# Designing a minibinder against a STAS/SEC14 domain protein

The surface this minibinder covers is a largely hydrophobic patch of helices and loops, edged with lysines and asparagines, on a STAS/SEC14 domain-containing protein from Bacillaceae. All structures here are models, so every effect on binding is a prediction rather than a measurement.

Target: MMLEILNSRDPSTVVVSFAGKATKEDAERLDKHVQVQFKEDEKFNVLAFINDIDGTNFSGIINGFKVDIKRWNQFNKFAVITEMELAGNLASLANYLPGIRVKYFKPFEEEDAWSWILAEGEPE

Starting binder: NNVVAADVDADDIRLFRRLAPSLRKLSSSDVKRMEKSGELAASFRLVMRIIWRFGYSDDEDLLKLAEDANDVLFDMMFAVLMQ

Co-folded model of the target and the binder:
Amino acid sequence: MMLEILNSRDPSTVVVSFAGKATKEDAERLDKHVQVQFKEDEKFNVLAFINDIDGTNFSGIINGFKVDIKRWNQFNKFAVITEMELAGNLASLANYLPGIRVKYFKPFEEEDAWSWILAEGEPE
Amino acid sequence: NNVVAADVDADDIRLFRRLAPSLRKLSSSDVKRMEKSGELAASFRLVMRIIWRFGYSDDEDLLKLAEDANDVLFDMMFAVLMQ
């Protein structure tokens, strides 16, 4: 999987683009970026463009992101931007993960994703 | 005793170990059934409490327990996303 870490309009938000399958090198690059950018007690958001999703690809992305269990406490908002129809399932999942908010957006809704990320709310 | 240890007790750990094999293999029908009963939410909370309580532990056995719970958590998340 090719991971690209993109420029972000918000210093508390990491913007990533995933295509294909996650690799260990991709996970390590992302983890190092987060380690440099945020202290261990700082929460951050993720805005993720996911361009090729099915069960195996999505699972690979999630597994790649769990390299360091300690980062689980740093997640605040996770915006997923993809052509895939995931809204109901992501809404259901968000109900079970206290302290982390996950929301789904279509590519044409990118500005809505940013509005949601930057909105005053419950950053945890 | 230990005030922090009151968050996760031996019964919680025992329950997690009992449930983990099934939680790693949830079917779509399992997810729907467990959502209606509230069991799914309770299972997520149990697994996450173990992760948060022991994820930074110096005890190798407890850290391994937290790592196992983390694997269960992601399998459960996958099951919900793909139902």

Residue names such as Y96 refer to the target; binder residues are given by position. Initially, the binder's helix 3 lies against I69, W72, Y96 and L97, while its helix 4 runs past I69, K66 and I62 toward F58, L90 and L93. Each trial is compared with the best design so far.

## 1. Positions 48 and 74

M to N at position 48, with F to L at position 74, is expected to leave affinity about the same. Asparagine gives up methionine's contact with W72 and L97, and leucine keeps I62 but loses K66 and W72. New contacts elsewhere, including a hydrogen bond from position 70 to the V67 backbone, may compensate. The starting design stays.

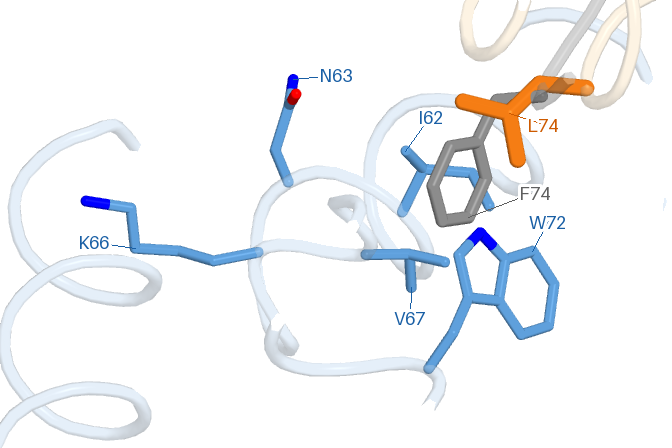
F to L at position 74 near I62, K66 and W72, with the old side chain gray, the new one orange and target residues blue. Only one of the repeated predictions is pictured each time, with dashes for its possible hydrogen bonds; a bond that most other predictions lack is treated as absent in the text.

## 2. Positions 66 and 78

A to E at position 66 and F to Q at position 78 are together expected to reduce affinity. The alanine only grazed I69, while the phenylalanine rested against G55. Losing that ring may matter, but the variant has no reliable placement to inspect. Neither mutation is kept.

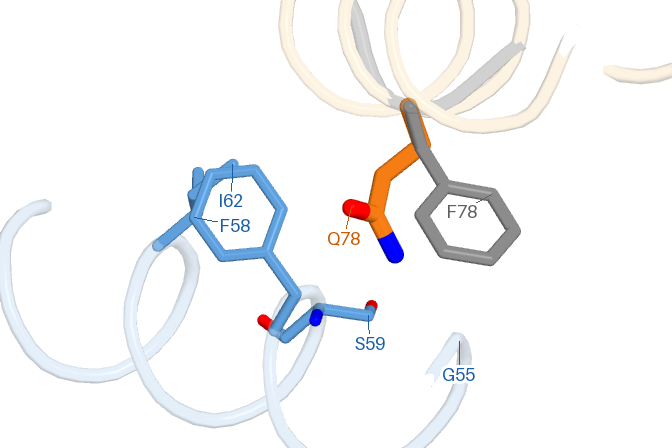
F to Q at position 78, laid onto the earlier pose near G55, F58, S59 and I62.

## 3. Positions 48, 73 and 83

With M to V at position 48, L to Y at position 73 and Q to I at position 83, the binder is predicted to bind far more weakly. Its placement is uncertain. Positions 48 and 73 both touched W72, so reshaping them together may spoil that fit. The starting design remains.

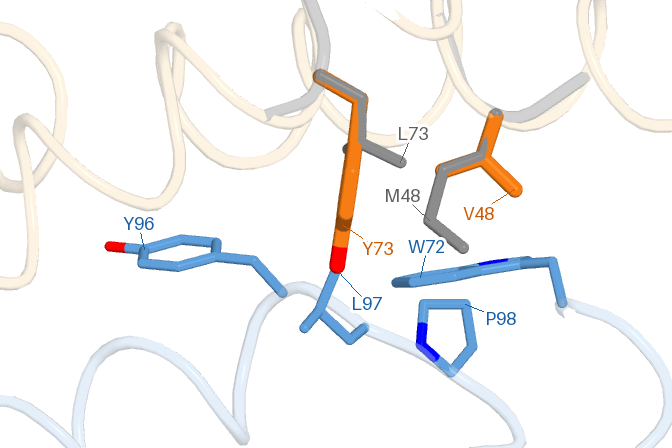
M to V at position 48 and L to Y at position 73, laid onto the earlier pose near W72 and L97.

## 4. Positions 55, 74 and 77

G to W at position 55, F to Q at position 74 and M to V at position 77 are expected to hurt binding. No dependable pose emerges. Valine may fall short of L93 and L97, which methionine reached, or tryptophan may crowd the binder's loop. The set is dropped.

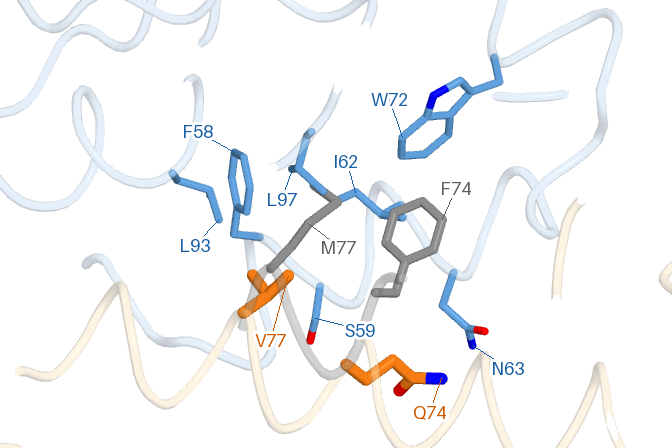
F to Q at position 74 and M to V at position 77 near I62, W72, L93 and L97.

## 5. Positions 5, 55 and 74

The mutations A to D at position 5, G to P at position 55 and F to Q at position 74 are expected to enhance affinity. Glutamine trades some hydrophobic contact for hydrogen bonds to the backbone of I62 and N63. Proline settles against I69 and K70 and may stiffen the binder's loop, while position 5 makes no lasting contact. All three carry forward, suggesting that glutamine alone does not explain trial 4.

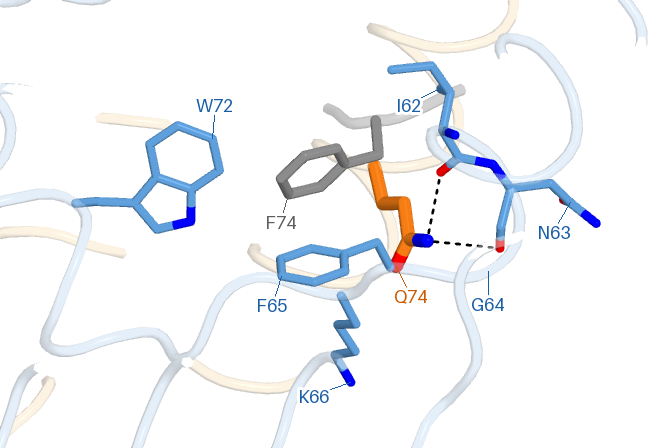
F to Q at position 74 near I62, N63, K66 and W72.

## 6. Positions 52 and 67

After W to R at position 52 and E to N at position 67, the modelled interaction gets stronger. Tryptophan lay against W72, N73 and P98; arginine still touches N73 and hydrogen-bonds to the W72 and P98 backbone, plausibly because its long, flexible donor suits exposed carbonyls. Position 67 retains I69, and position 74 gains a bond to the F65 backbone. Both mutations are kept.

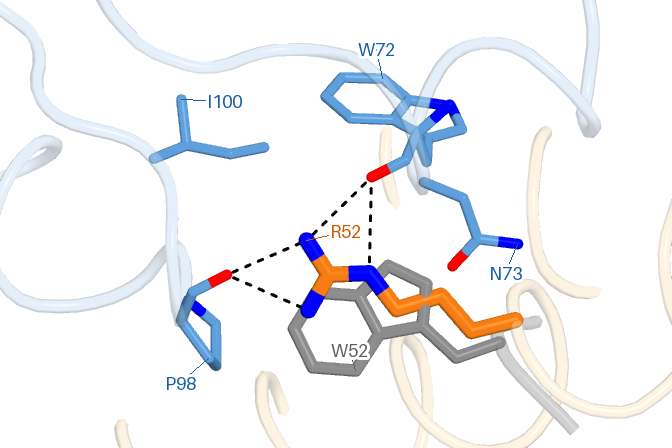
W to R at position 52 near W72, N73 and P98.

## 7. Positions 40, 56 and 71

Combining L to W at position 40, Y to H at position 56 and D to E at position 71 is expected to reduce affinity sharply. The original residues respectively touched Y96, lay against E40 and K70, and formed a salt bridge with K66. Without a trustworthy pose, the cause is unclear. None is retained.

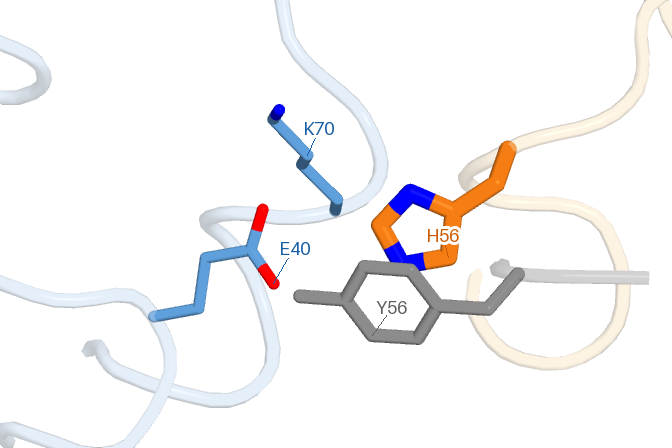
Y to H at position 56 near E40 and K70.

## 8. Positions 35, 48 and 52

E to R at position 35, M to N at position 48 and R to Q at position 52 are expected to hurt binding badly. Position 35 keeps its hydrogen bond to S92 but loses Y96, and position 48 leaves W72. The shorter glutamine loses arginine's backbone bonds. Since asparagine at position 48 was tolerated in trial 1, the other changes or their combination may be responsible. The trial 6 design stands.

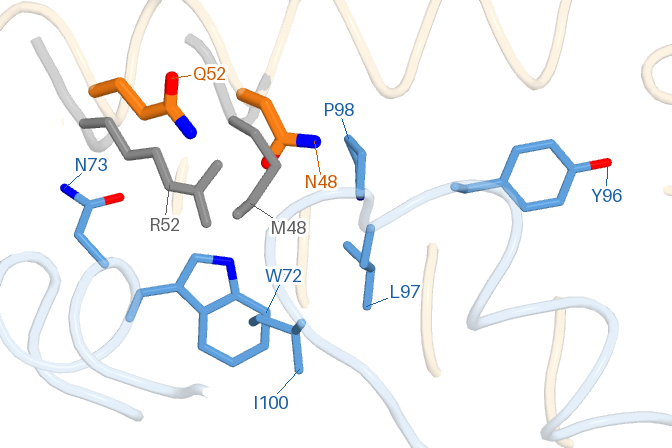
R to Q at position 52 and M to N at position 48 near W72, L97 and P98.

## 9. Positions 56, 74 and 83

Given Y to D at position 56, Q to S at position 74 and Q to N at position 83, the binder is predicted to bind much more weakly. Aspartate gains a salt bridge with K70, but tyrosine's broad contact is gone. Serine bonds to K66 instead of the F65 backbone, and positions 51 and 67 lose I69. The new polar contacts apparently cannot repay these losses, and the set is discarded.

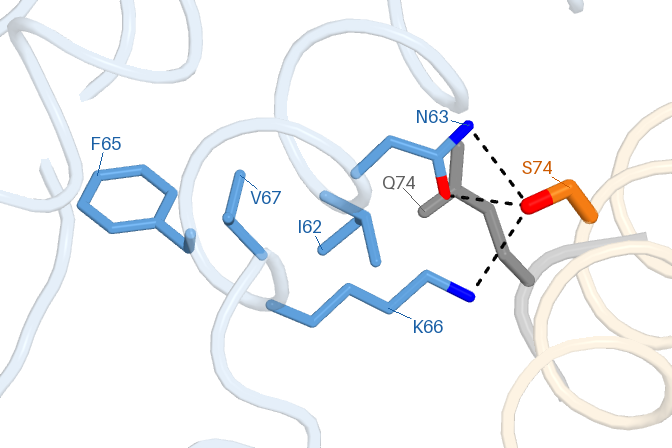
Q to S at position 74 near F65 and K66.

## 10. Positions 67 and 71

With N to A at position 67 and D to R at position 71, the modelled interaction gets much weaker. Alanine scarcely reaches I69. The charge reversal removes the salt bridge with K66 and may repel that lysine, and position 74 loses its bond to F65. Neither mutation carries forward.

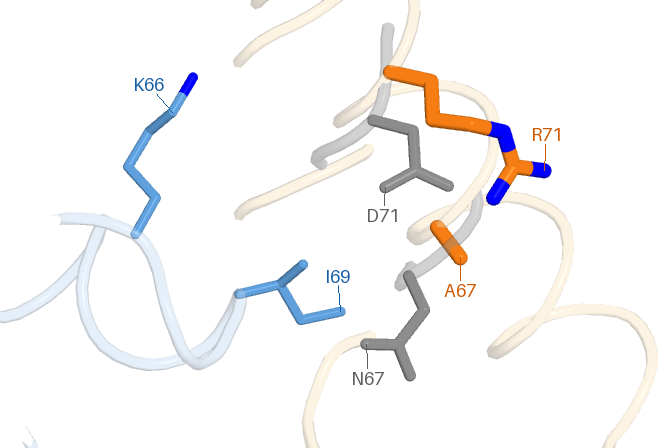
N to A at position 67 and D to R at position 71 near K66 and I69.

## 11. Positions 48, 80 and 82

M to W at position 48, V to I at position 80 and M to T at position 82 are expected to help binding. Where methionine touched W72, tryptophan spans W72, L97 and P98 and hydrogen-bonds to the Y96 backbone. Isoleucine adds Y96 to valine's contacts with S92 and L93, while position 82 shifts from F58 to S59. Fuller coverage of the hydrophobic patch probably contributes. This becomes the best design so far.

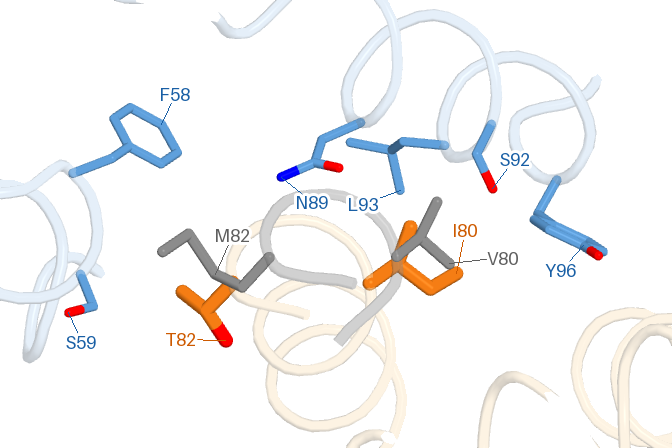
V to I at position 80 and M to T at position 82 near F58, S59, L93 and Y96.

## 12. Positions 48, 55 and 74

The combination of W to L at position 48, P to F at position 55 and Q to L at position 74 is expected to reduce affinity greatly. Leucine at position 48 only brushes the surface around L97. Position 74 exchanges K66, V67 and W72, including a V67 backbone bond, for I62. Phenylalanine's added contact with K70 seems too little compensation. All are dropped.

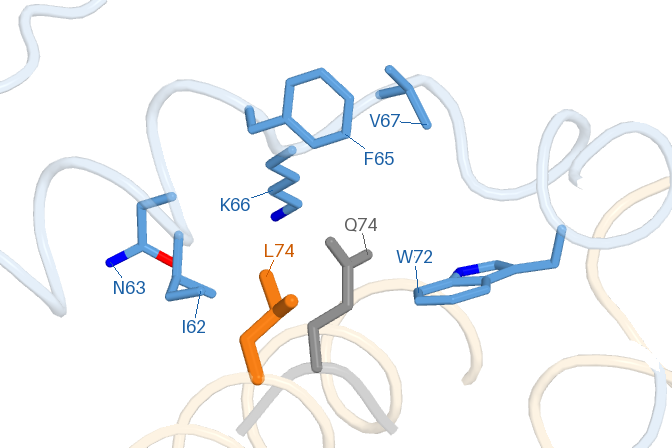
Q to L at position 74 near I62, K66, V67 and W72.

## 13. Positions 40, 70 and 78

L to Y at position 40, N to W at position 70 and F to V at position 78 give a binder predicted to bind far more weakly. Position 40 still meets Y96. Tryptophan touches D68 and W72 but forfeits asparagine's hydrogen bonds to W72 and the V67 backbone, while valine loses I62 and N63. Either loss could matter, and the trial 11 design stays.

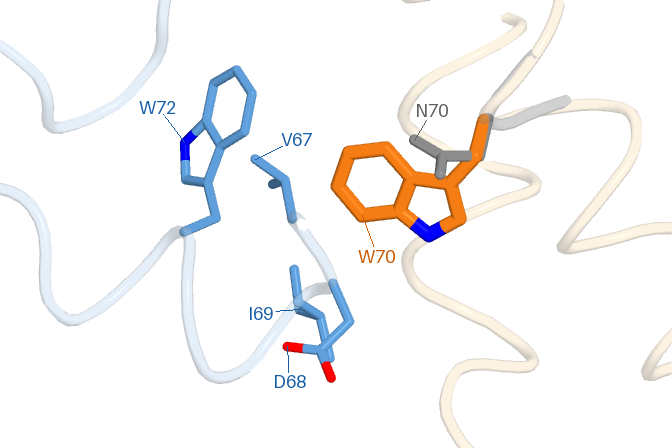
N to W at position 70 near V67, D68 and W72, with the old binder laid onto the new pose.

## 14. Positions 40, 48 and 55

Following L to V at position 40, W to M at position 48 and P to L at position 55, the modelled interaction gets much weaker. Positions 40 and 55 keep their partners, but methionine retains only W72, losing L97, P98 and the Y96 backbone bond. That supports a role for tryptophan, although losing proline's rigidity may also count. None is kept.

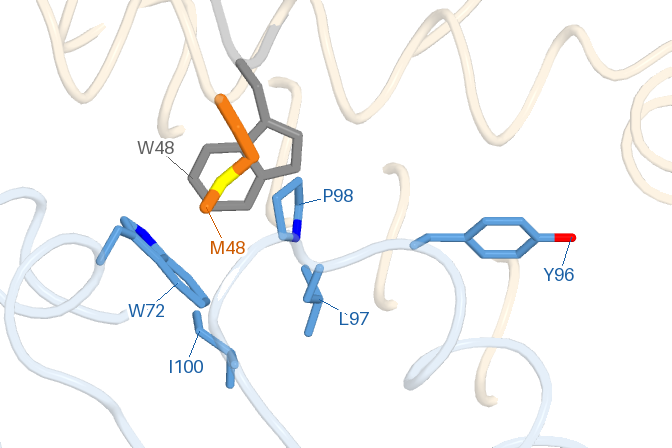
W to M at position 48 near W72, Y96, L97 and P98.

## 15. Positions 48 and 74

W to F at position 48, paired with Q to F at position 74, is expected to hurt binding. Both rings preserve the earlier packing, and position 74 adds I62. Neither can donate the hydrogen bonds previously made to the Y96 and V67 backbone, suggesting that these sites reward polar groups as well as bulk. The pair is not adopted.

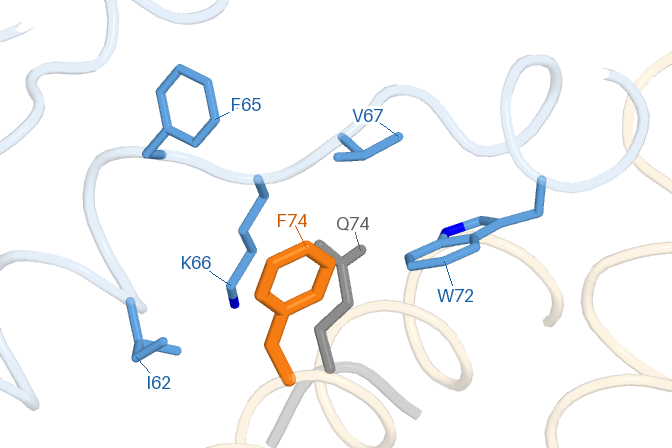
Q to F at position 74 near I62, K66, V67 and W72.

## 16. Positions 41, 66 and 81

A to G at position 41, A to R at position 66 and L to F at position 81 are expected to reduce affinity substantially. Phenylalanine gains L86 and N89 but loses I62 and L93, so it may fit this hollow less well than leucine. The other positions contribute little contact, though glycine could loosen the binder's helix 3. The best design so far is unchanged.

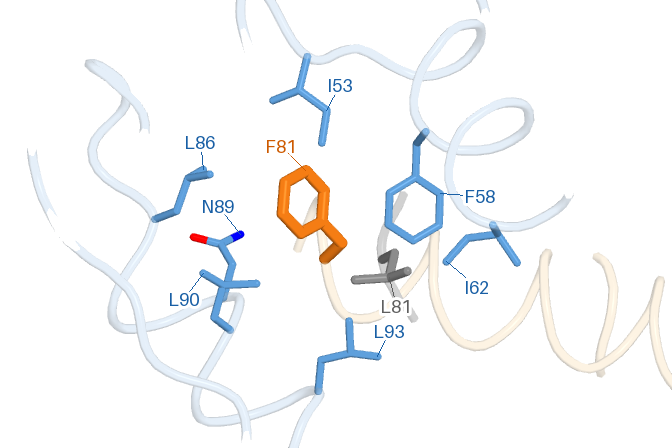
L to F at position 81 near F58, I62, L86, L90 and L93.

## 17. Positions 48, 74 and 77

With W to I at position 48, Q to A at position 74 and M to F at position 77, the binder is predicted to bind much more weakly. It cannot be placed reliably. All three original residues touched W72, and the mutations remove hydrogen-bonding groups, but the individual costs are unknown. The set is dropped.

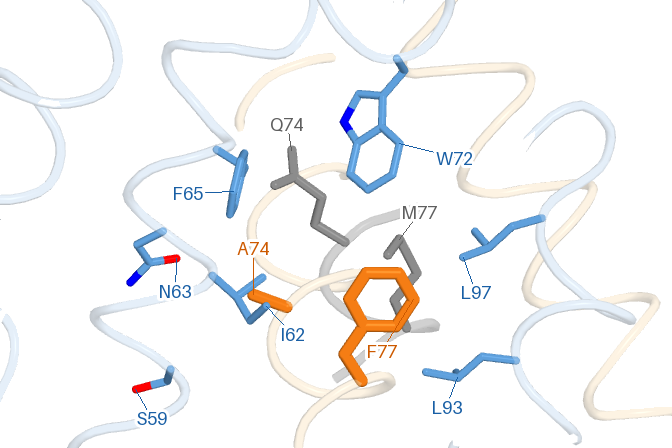
M to F at position 77 and Q to A at position 74 near W72, L93 and L97.

## What this target wants

The overall best is the trial 11 design, which accumulates the mutations of trials 5, 6 and 11. It has a confidently modelled interface and is predicted to bind far more tightly than the start.

Final binder: NNVVDADVDADDIRLFRRLAPSLRKLSSSDVKRMEKSGELAASFRLVWRIIRRFPYSDDEDLLKLANDANDVLQDMMFAILTQ

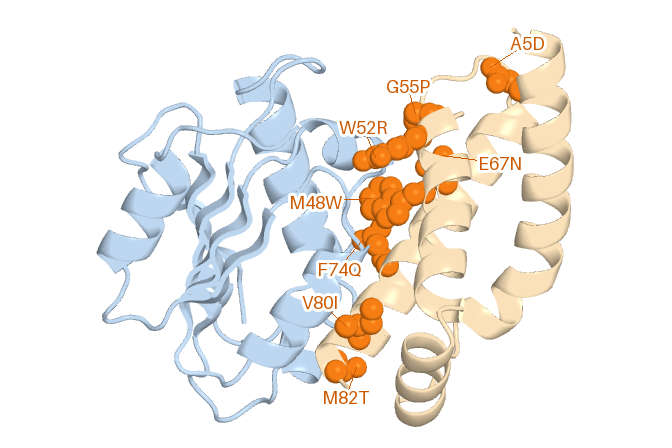
The final complex, with the target pale blue, the binder pale orange and side chains that differ from the start as orange spheres.

The predictions favor hydrophobic coverage combined with hydrogen bonds to the target's exposed backbone, although mutations were always tested in groups and individual preferences are inferred. Tryptophan at position 48 supplies both, spanning W72, L97 and P98 while bonding to Y96. Arginine at position 52 reaches the P98 backbone, and asparagine at position 70 and glutamine at position 74 bond to that of V67.

The favored nonpolar set is leucine at positions 73 and 81, methionine at position 77, phenylalanine at position 78 and isoleucine at position 80, covering F58, I62, W72, L90 and L93. Proline at position 55 and tyrosine at position 56 sit against I69 and K70, and aspartate at position 71 suits the nearby K66.

The models argue against replacing the side chains at positions 48 and 74 with purely nonpolar ones, shortening those at positions 52, 56 and 78, adding bulk at positions 70 and 81, or placing a positive charge beside K66.